# Changes to a minibinder against a universal stress protein, posed and answered

The target is a universal stress protein from Oxalobacteraceae.

Target sequence: MLKILLAVDGSENSLRAAAYIIKRASAAKDAHEVQLLNVQHPLHGDISAFVGSAQVKQYHHDEGMKAIAKARTMLEQAGIAHQYHLFVGDPASTVVRCAREWGCDEIAVGTQGHTAIANLFLGSVSSKIVSLSDVPVLLVK

Starting binder sequence: NADEETERFRRLKRMFKRRLKRLMKRVEESGSIDSIIQLRVFVKLMKWVFRQMRERFRENGNEEGGEVEELVEALEEMEKKLEEELEQ

Here is the predicted structure of the unmutated complex.
Amino acid sequence: MLKILLAVDGSENSLRAAAYIIKRASAAKDAHEVQLLNVQHPLHGDISAFVGSAQVKQYHHDEGMKAIAKARTMLEQAGIAHQYHLFVGDPASTVVRCAREWGCDEIAVGTQGHTAIANLFLGSVSSKIVSLSDVPVLLVK
Amino acid sequence: NADEETERFRRLKRMFKRRLKRLMKRVEESGSIDSIIQLRVFVKLMKWVFRQMRERFRENGNEEGGEVEELVEALEEMEKKLEEELEQ
Repeated sequence: MLKILLAVDGSENSLRAAAYIIKRASAAKDAHEVQLLNVQHPLHGDISAFVGSAQVKQYHHDEGMKAIAKARTMLEQAGIAHQYHLFVGDPASTVVRCAREWGCDEIAVGTQGHTAIANLFLGSVSSKIVSLSDVPVLLVK
Repeated sequence: NADEETERFRRLKRMFKRRLKRLMKRVEESGSIDSIIQLRVFVKLMKWVFRQMRERFRENGNEEGGEVEELVEALEEMEKKLEEELEQ
């Protein structure tokens, strides 16, 4: 059993990461279990005082569910065991903490799109995950 | 109450404009990725808020609905530009 934390934000890069994990799991003899994770950035300042904390909470839920929707469907259609999780917080530290707490063997994330120097243009979240992680990090282009 | 919802819209619009100006100034002054992320998060939230108000104003026939629509469209455009900057 290989337990994978798959972090997605709904971007094409994160969906390519989901597709790669599904391809690997479908071809592998070892069972894969996916922990599908989205982390929404917290709001700055006292915005909840103006908007209302209930609305901010609903906003984060709506955005998180949108971010995981396609990856969730892909995993379900592929018959891959998975659970989804929505958090609000610093994305990189939250991803690494969850991987540790859930005993994940690997973290999978997408990278930024193309550039002339791909390693220098990793997203700030992806590069921090690589820096902080205790487990292998798979960066999918 | 339509009058209360119109007053809430006007208060929220004033807060939105002040904070947007501050966040845009931070991006211009620092150019940091963190400042751009914070602006994007604020823009996405306010788009969500004004979309909710648009639906209520359409249901109630509120005349401010046109202005809410203009705000939603401006926020959608701003969100696209911010996402392009973050993906580079």

The structures and outcomes below are all computed by a predictive model; none has been tested by experiment.

1. Will the target be bound less tightly after V49A and E87L are made together in the starting design?

Prediction: Yes, less tightly. The starting design stays the working design. V49, on the binder's helix 2, rests against the target's V51. In the mutant, A49 has only faint contact with the target's I47, F50 and V51, perhaps because alanine offers less nonpolar surface. E87, on helix 3, makes a marginal contact with the target's Q112, and L87 makes no steady one. The binder also sits differently on the target, so neither change can be blamed alone.

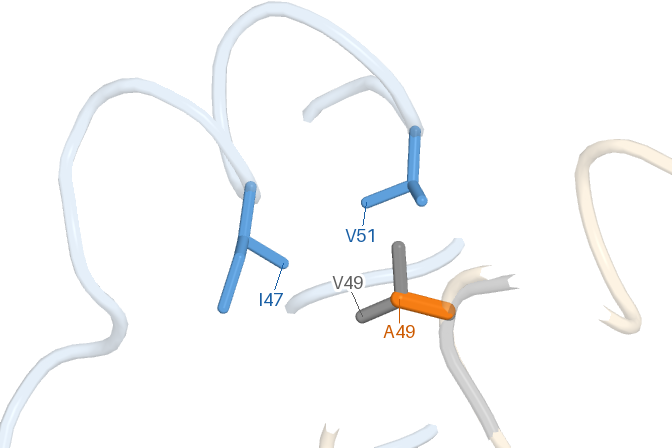
V49A, with the old side chain in gray, the new one in orange and the target's I47 and V51 in blue, the old binder being laid onto the new pose. These views use one predicted model apiece and draw its polar contacts as dashes; a bond that most other predictions lack is treated as absent in the text.

2. I'd be much obliged if you could tell me whether I37V with V41N improves the affinity of this binder for the target.

Prediction: No, affinity drops. The starting design is kept again. Both residues are on helix 2, where I37 lies against the target's H41 and V41 against its H41 and L43. In the mutant, neither V37 nor N41 keeps a steady contact, and the whole pose differs. Asparagine is polar and a poor match for a nonpolar contact with L43, which may contribute, but the two changes are not separated.

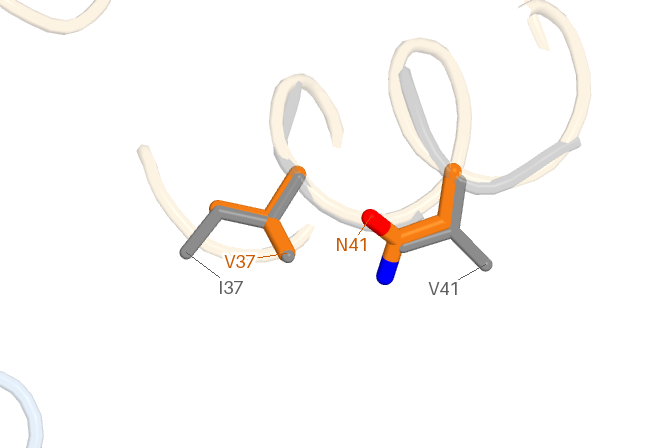
I37V and V41N, with the old binder laid onto the new pose and no target residue close enough to be drawn.

3. Is the effect of L12I, M15E and I37F, made together, on affinity positive, negative, or null?

Prediction: Positive. This triple mutant becomes the working design. On helix 1, L12 touches the target's F50 and V51, while I12 keeps only F50. M15 touches F50, and E15 still does. On helix 2, I37 loses its contact with the target's H41 when it becomes F37. The pose shifts somewhat. No contact is gained at the three changed positions, so the contacts do not explain the improvement, and no single change can be credited.

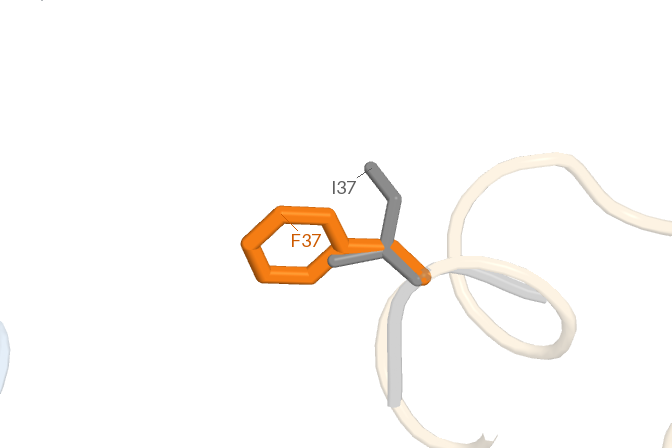
I37F, with the old binder laid onto the new pose and no target residue close enough to be drawn.

4. Would ordering the R19L, L45I mutant give me a better binder than I have now?

Prediction: No, a far worse binder. The working design is unchanged. In it, R19 on helix 1 forms a salt bridge with the target's D46 and lies against F50, while L45 on helix 2 sits among L43, I47 and Y59. The mutant has no reliable predicted placement on the target, so its new contacts cannot be read. R19L removes a positive charge that faces an acidic residue, a plausible cause of the loss, though L45I could share in it.

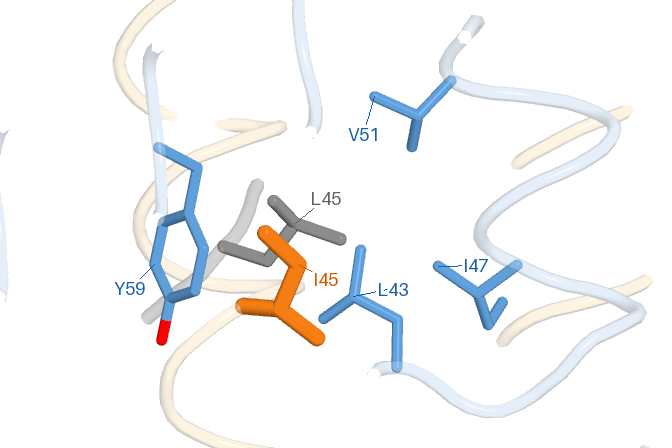
L45I, shown with the target's L43, I47, V51 and Y59.

5. Will the target be bound less tightly after R19M alone?

Prediction: Yes, far less tightly. R19 stays in the working design. M19 still touches the target's D46, but the salt bridge is gone, and so is the contact with F50. Elsewhere, R8 loses its H-bond to the backbone of V51, and L45 exchanges I47 for V51, while F42 gains I47. Methionine is long but uncharged, so the likeliest reason is the lost charge pairing with D46. With only one change made, the loss belongs to position 19.

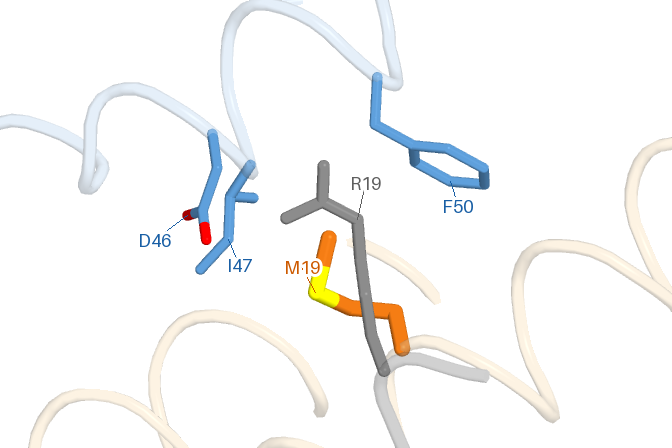
R19M, shown with the target's D46, I47 and F50.

6. I'd be much obliged if you could tell me whether R8K, E15D and F16S together improve the affinity of this binder.

Prediction: No, affinity drops far. The working design stands. All three residues are on helix 1: R8 H-bonds to the backbone of the target's V51, E15 lies against F50, and F16 grazes F50. The mutant cannot be placed with confidence, so the fate of each contact is unknown. F16S swaps a large aromatic side chain for a small polar one, which may matter, but this mutant does not show which change does the damage.

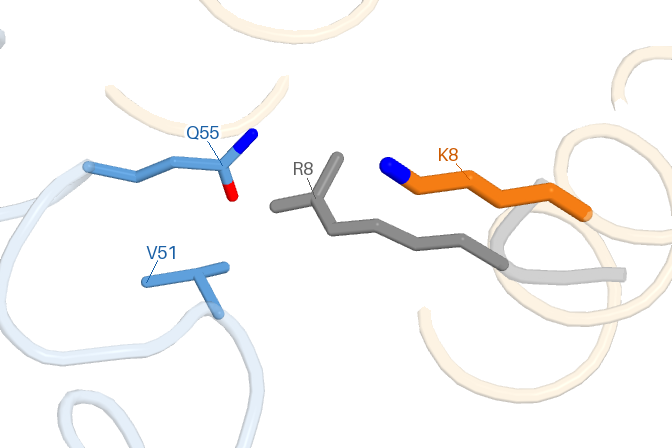
R8K, shown with the target's V51 and Q55.

7. Is the effect of I12L, F16L and V49P, made together, on affinity positive, negative, or null?

Prediction: Negative, and strongly so. The working design is kept. I12 and F16 on helix 1 both meet the target's F50, the second only lightly, and V49 on helix 2 meets V51. Once more the model gives no dependable pose. Proline usually disrupts a helix, so V49P is a reasonable suspect, but it is not tested alone here.

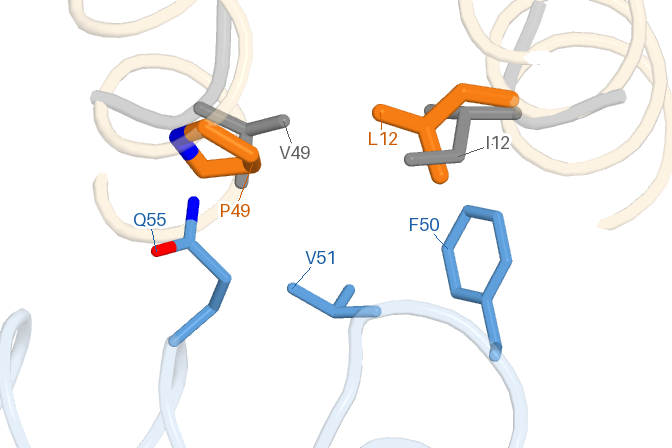
I12L and V49P, with the mutant laid onto the earlier design's pose and the target's F50, V51 and Q55 shown.

8. Would ordering L45F give me a better binder than I have now?

Prediction: No, a roughly equivalent binder. L45 stays in the working design. From helix 2 it touches the target's L43, I47 and Y59. F45 keeps all three and adds V51 and V56, as a larger side chain might. The added contacts bring no clear predicted gain, a reminder that counting neighbors is not the same as ranking binders.

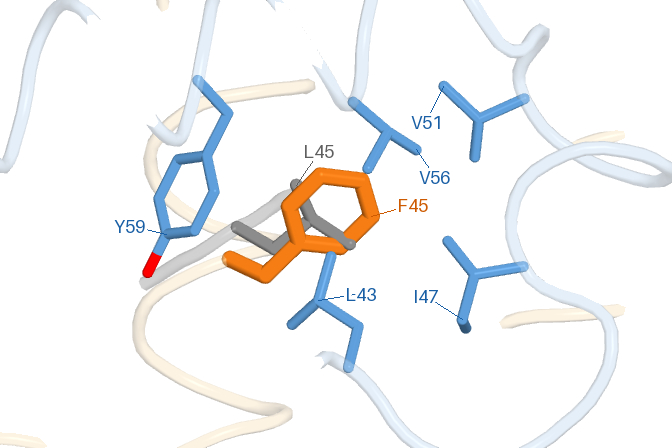
L45F, shown with the target's L43, I47, V51, V56 and Y59.

9. Will the target be bound less tightly after V41L?

Prediction: No, more tightly. L41 joins the working design. V41, on helix 2, has only a weak contact with the target's L43, whereas L41 settles against the target's H41. Nearby, F42 gains I47, though R8 loses its H-bond to the backbone of V51. Leucine is longer than valine and just as nonpolar, which probably helps it reach the target.

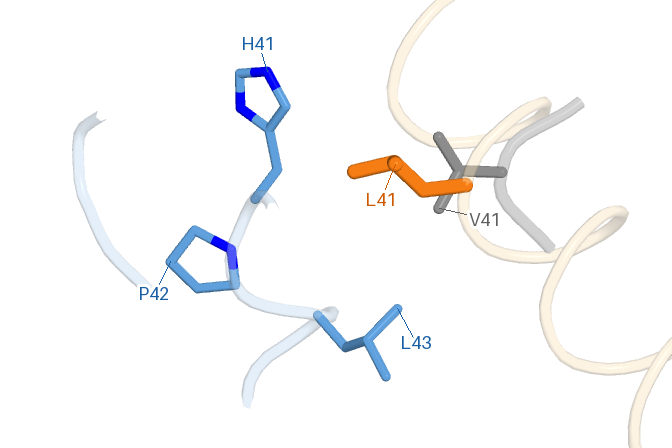
V41L, shown with the target's H41, P42 and L43.

10. I'd be much obliged if you could tell me whether L41F improves the affinity further.

Prediction: No, affinity drops far. L41 is retained. F41 has no steady contact with the target, and its neighbors on helix 2 suffer too: F37 loses the target's H41, and F42 loses both I47 and F50. R8 regains its H-bond to the backbone of V51, which does not rescue the mutant. The aromatic ring is probably too bulky for this spot.

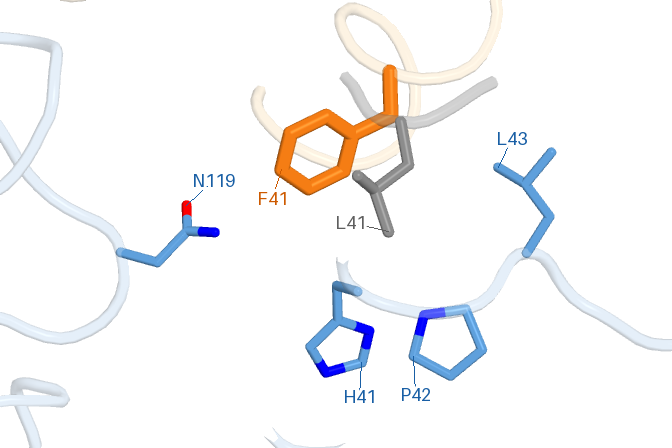
L41F, shown with the target's H41, P42, L43 and N119.

11. Is the effect of D34T with L45F on affinity positive, negative, or null?

Prediction: Null, or close to it. The working design does not change. D34, on helix 2, has no steady contact, and T34 only brushes the target's F121 and L122. F45 again adds V51 and V56 to L43, I47 and Y59. R8 and R11 gain H-bonds to the backbones of V51 and F50, and I33 gains A118, but I12 loses F50. These gains and losses may offset one another.

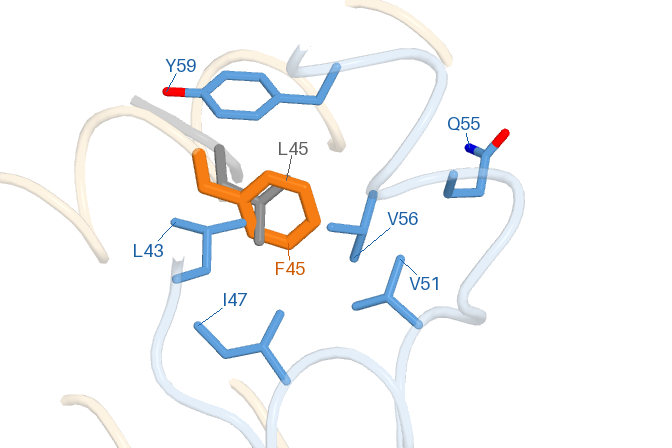
L45F in the double mutant, shown with the target's L43, I47, V51, Q55, V56 and Y59.

12. Would ordering the I33R, E83A mutant give me a better binder than I have now?

Prediction: Yes, a better binder. Both changes enter the working design. Neither position, 33 on helix 2 or 83 on helix 3, has a steady contact with the target before or after. The differences lie elsewhere: R19 trades its salt bridge with D46 for an H-bond to that residue's backbone and gains I47, L23 also gains I47, and L45 loses it. How the two changes lead to this is not evident from the contacts, and their effects are not separated.

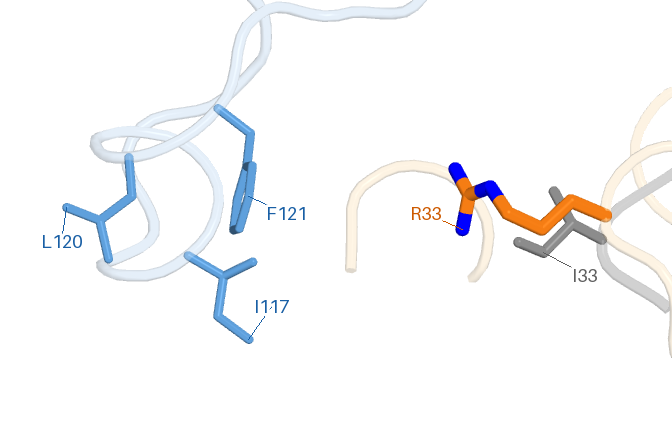
I33R, shown with the target's I117, L120 and F121.

13. Will the target be bound less tightly after L41H?

Prediction: Yes, far less tightly. L41 stays in the working design. It lies against the target's H41, but the binder's new histidine has only a slight contact with the target's E63, and the pose is different. Histidine is more polar than leucine, which probably suits this nonpolar contact less well.

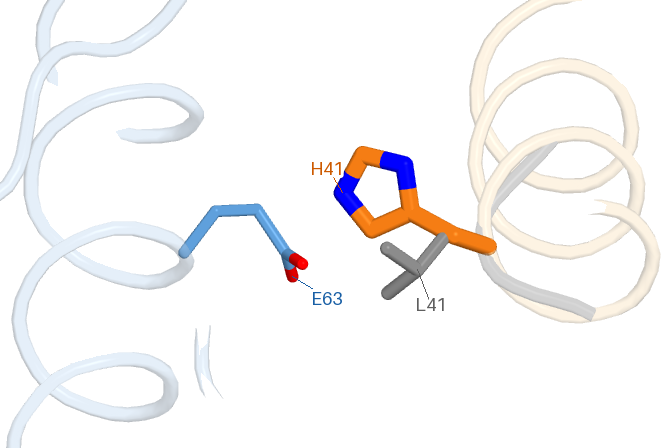
L41H, with the old binder laid onto the new pose and the target's E63 shown.

14. I'd be much obliged if you could tell me whether R8K, this time alone, improves the affinity.

Prediction: No, affinity is about steady. R8 is kept. In the current working design it has only light contact with the target's V51 and Q55, and K8 has no steady contact. Little is lost because little was there, and the positive charge is preserved. This makes R8K a less likely culprit in the earlier triple mutant, although the working design was different then.

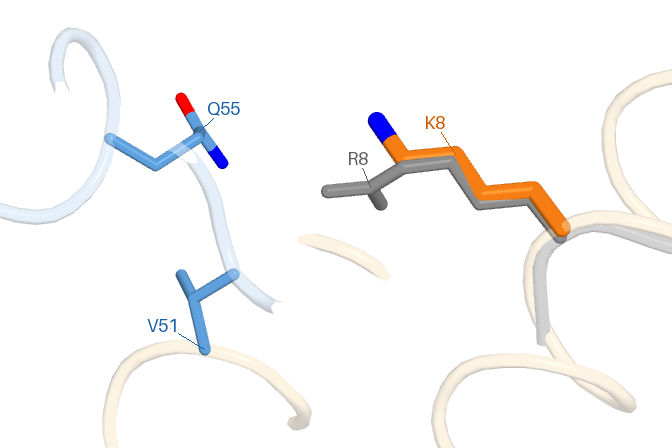
R8K as a single change, shown with the target's V51 and Q55.

15. Is the effect of I12M, E15Y and W48S, made together, on affinity positive, negative, or null?

Prediction: Negative, and strongly so. The working design remains. I12 and E15 on helix 1 lie against the target's F50. W48 on helix 2 covers Q55, Q58, Y59 and D62 and also H-bonds to D62. The mutant has no trustworthy pose. Serine is far too small to replace tryptophan's broad aromatic surface, so W48S is a likely contributor, though not an isolated one.

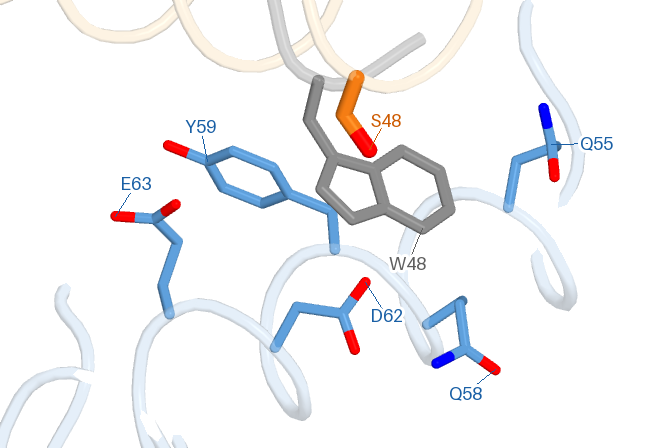
W48S, shown with the target's Q55, Q58, Y59, D62 and E63.

16. Would ordering the R11H, F37A, K44E mutant give me a better binder than I have now?

Prediction: No, a far worse binder. The working design is unchanged. F37 on helix 2 touches the target's H41, and A37 does not. R11 on helix 1 loses a faint contact with F50. K44 on helix 2 sits near Y59 and E63, while E44 keeps only Y59; a negative charge there would tend to be repelled by E63. R19 returns to its salt bridge with D46 but loses I47, as does L23. The three changes cannot be ranked by blame.

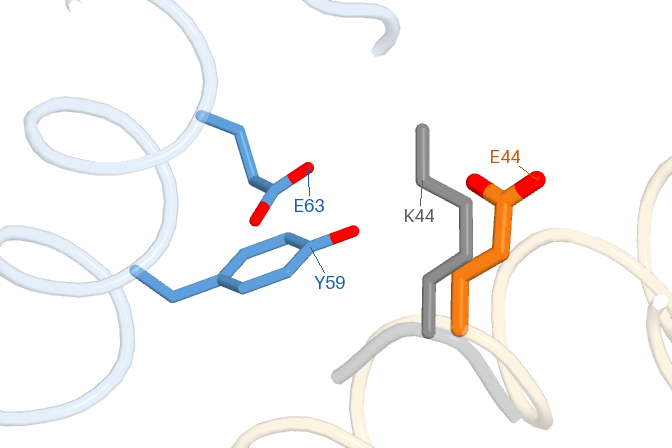
K44E, shown with the target's Y59 and E63.

The best design overall is therefore the one reached with I33R and E83A, which also carries L12I, M15E, I37F and V41L. It is predicted to bind far better than the starting design.

Final binder sequence: NADEETERFRRIKREFKRRLKRLMKRVEESGSRDSIFQLRLFVKLMKWVFRQMRERFRENGNEEGGEVEELVEALEEMEKKLAEELEQ

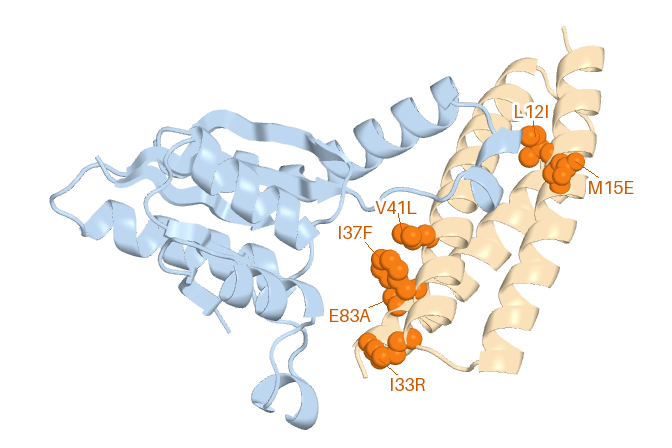
The whole final complex, with the target in pale blue, the binder in pale orange and the side chains that differ from the start as orange spheres.

What does this target want from a binder? The predictions favor two helices laid across its 41–66 stretch. At position 19 they favor arginine, whose positive charge suits D46; leucine, in a double mutant, and methionine, alone, both fare far worse. At position 41 they favor leucine: valine is weaker, phenylalanine and histidine are much worse, and asparagine does poorly alongside another change. Position 45 accepts leucine or phenylalanine about equally.

Other advice is less certain because the changes came in groups. It seems wise to keep W48 over Y59 and D62, a nonpolar residue at 49 against V51, and F37 against the target's H41. I12 and E15 both suit F50 in the final design, but neither is tested alone. Near E63, a positive residue such as K44 looks safer than a negative one. Position 8 tolerates arginine or lysine. One possible weak point remains: R51 lies close to the target's K66, and like charges repel.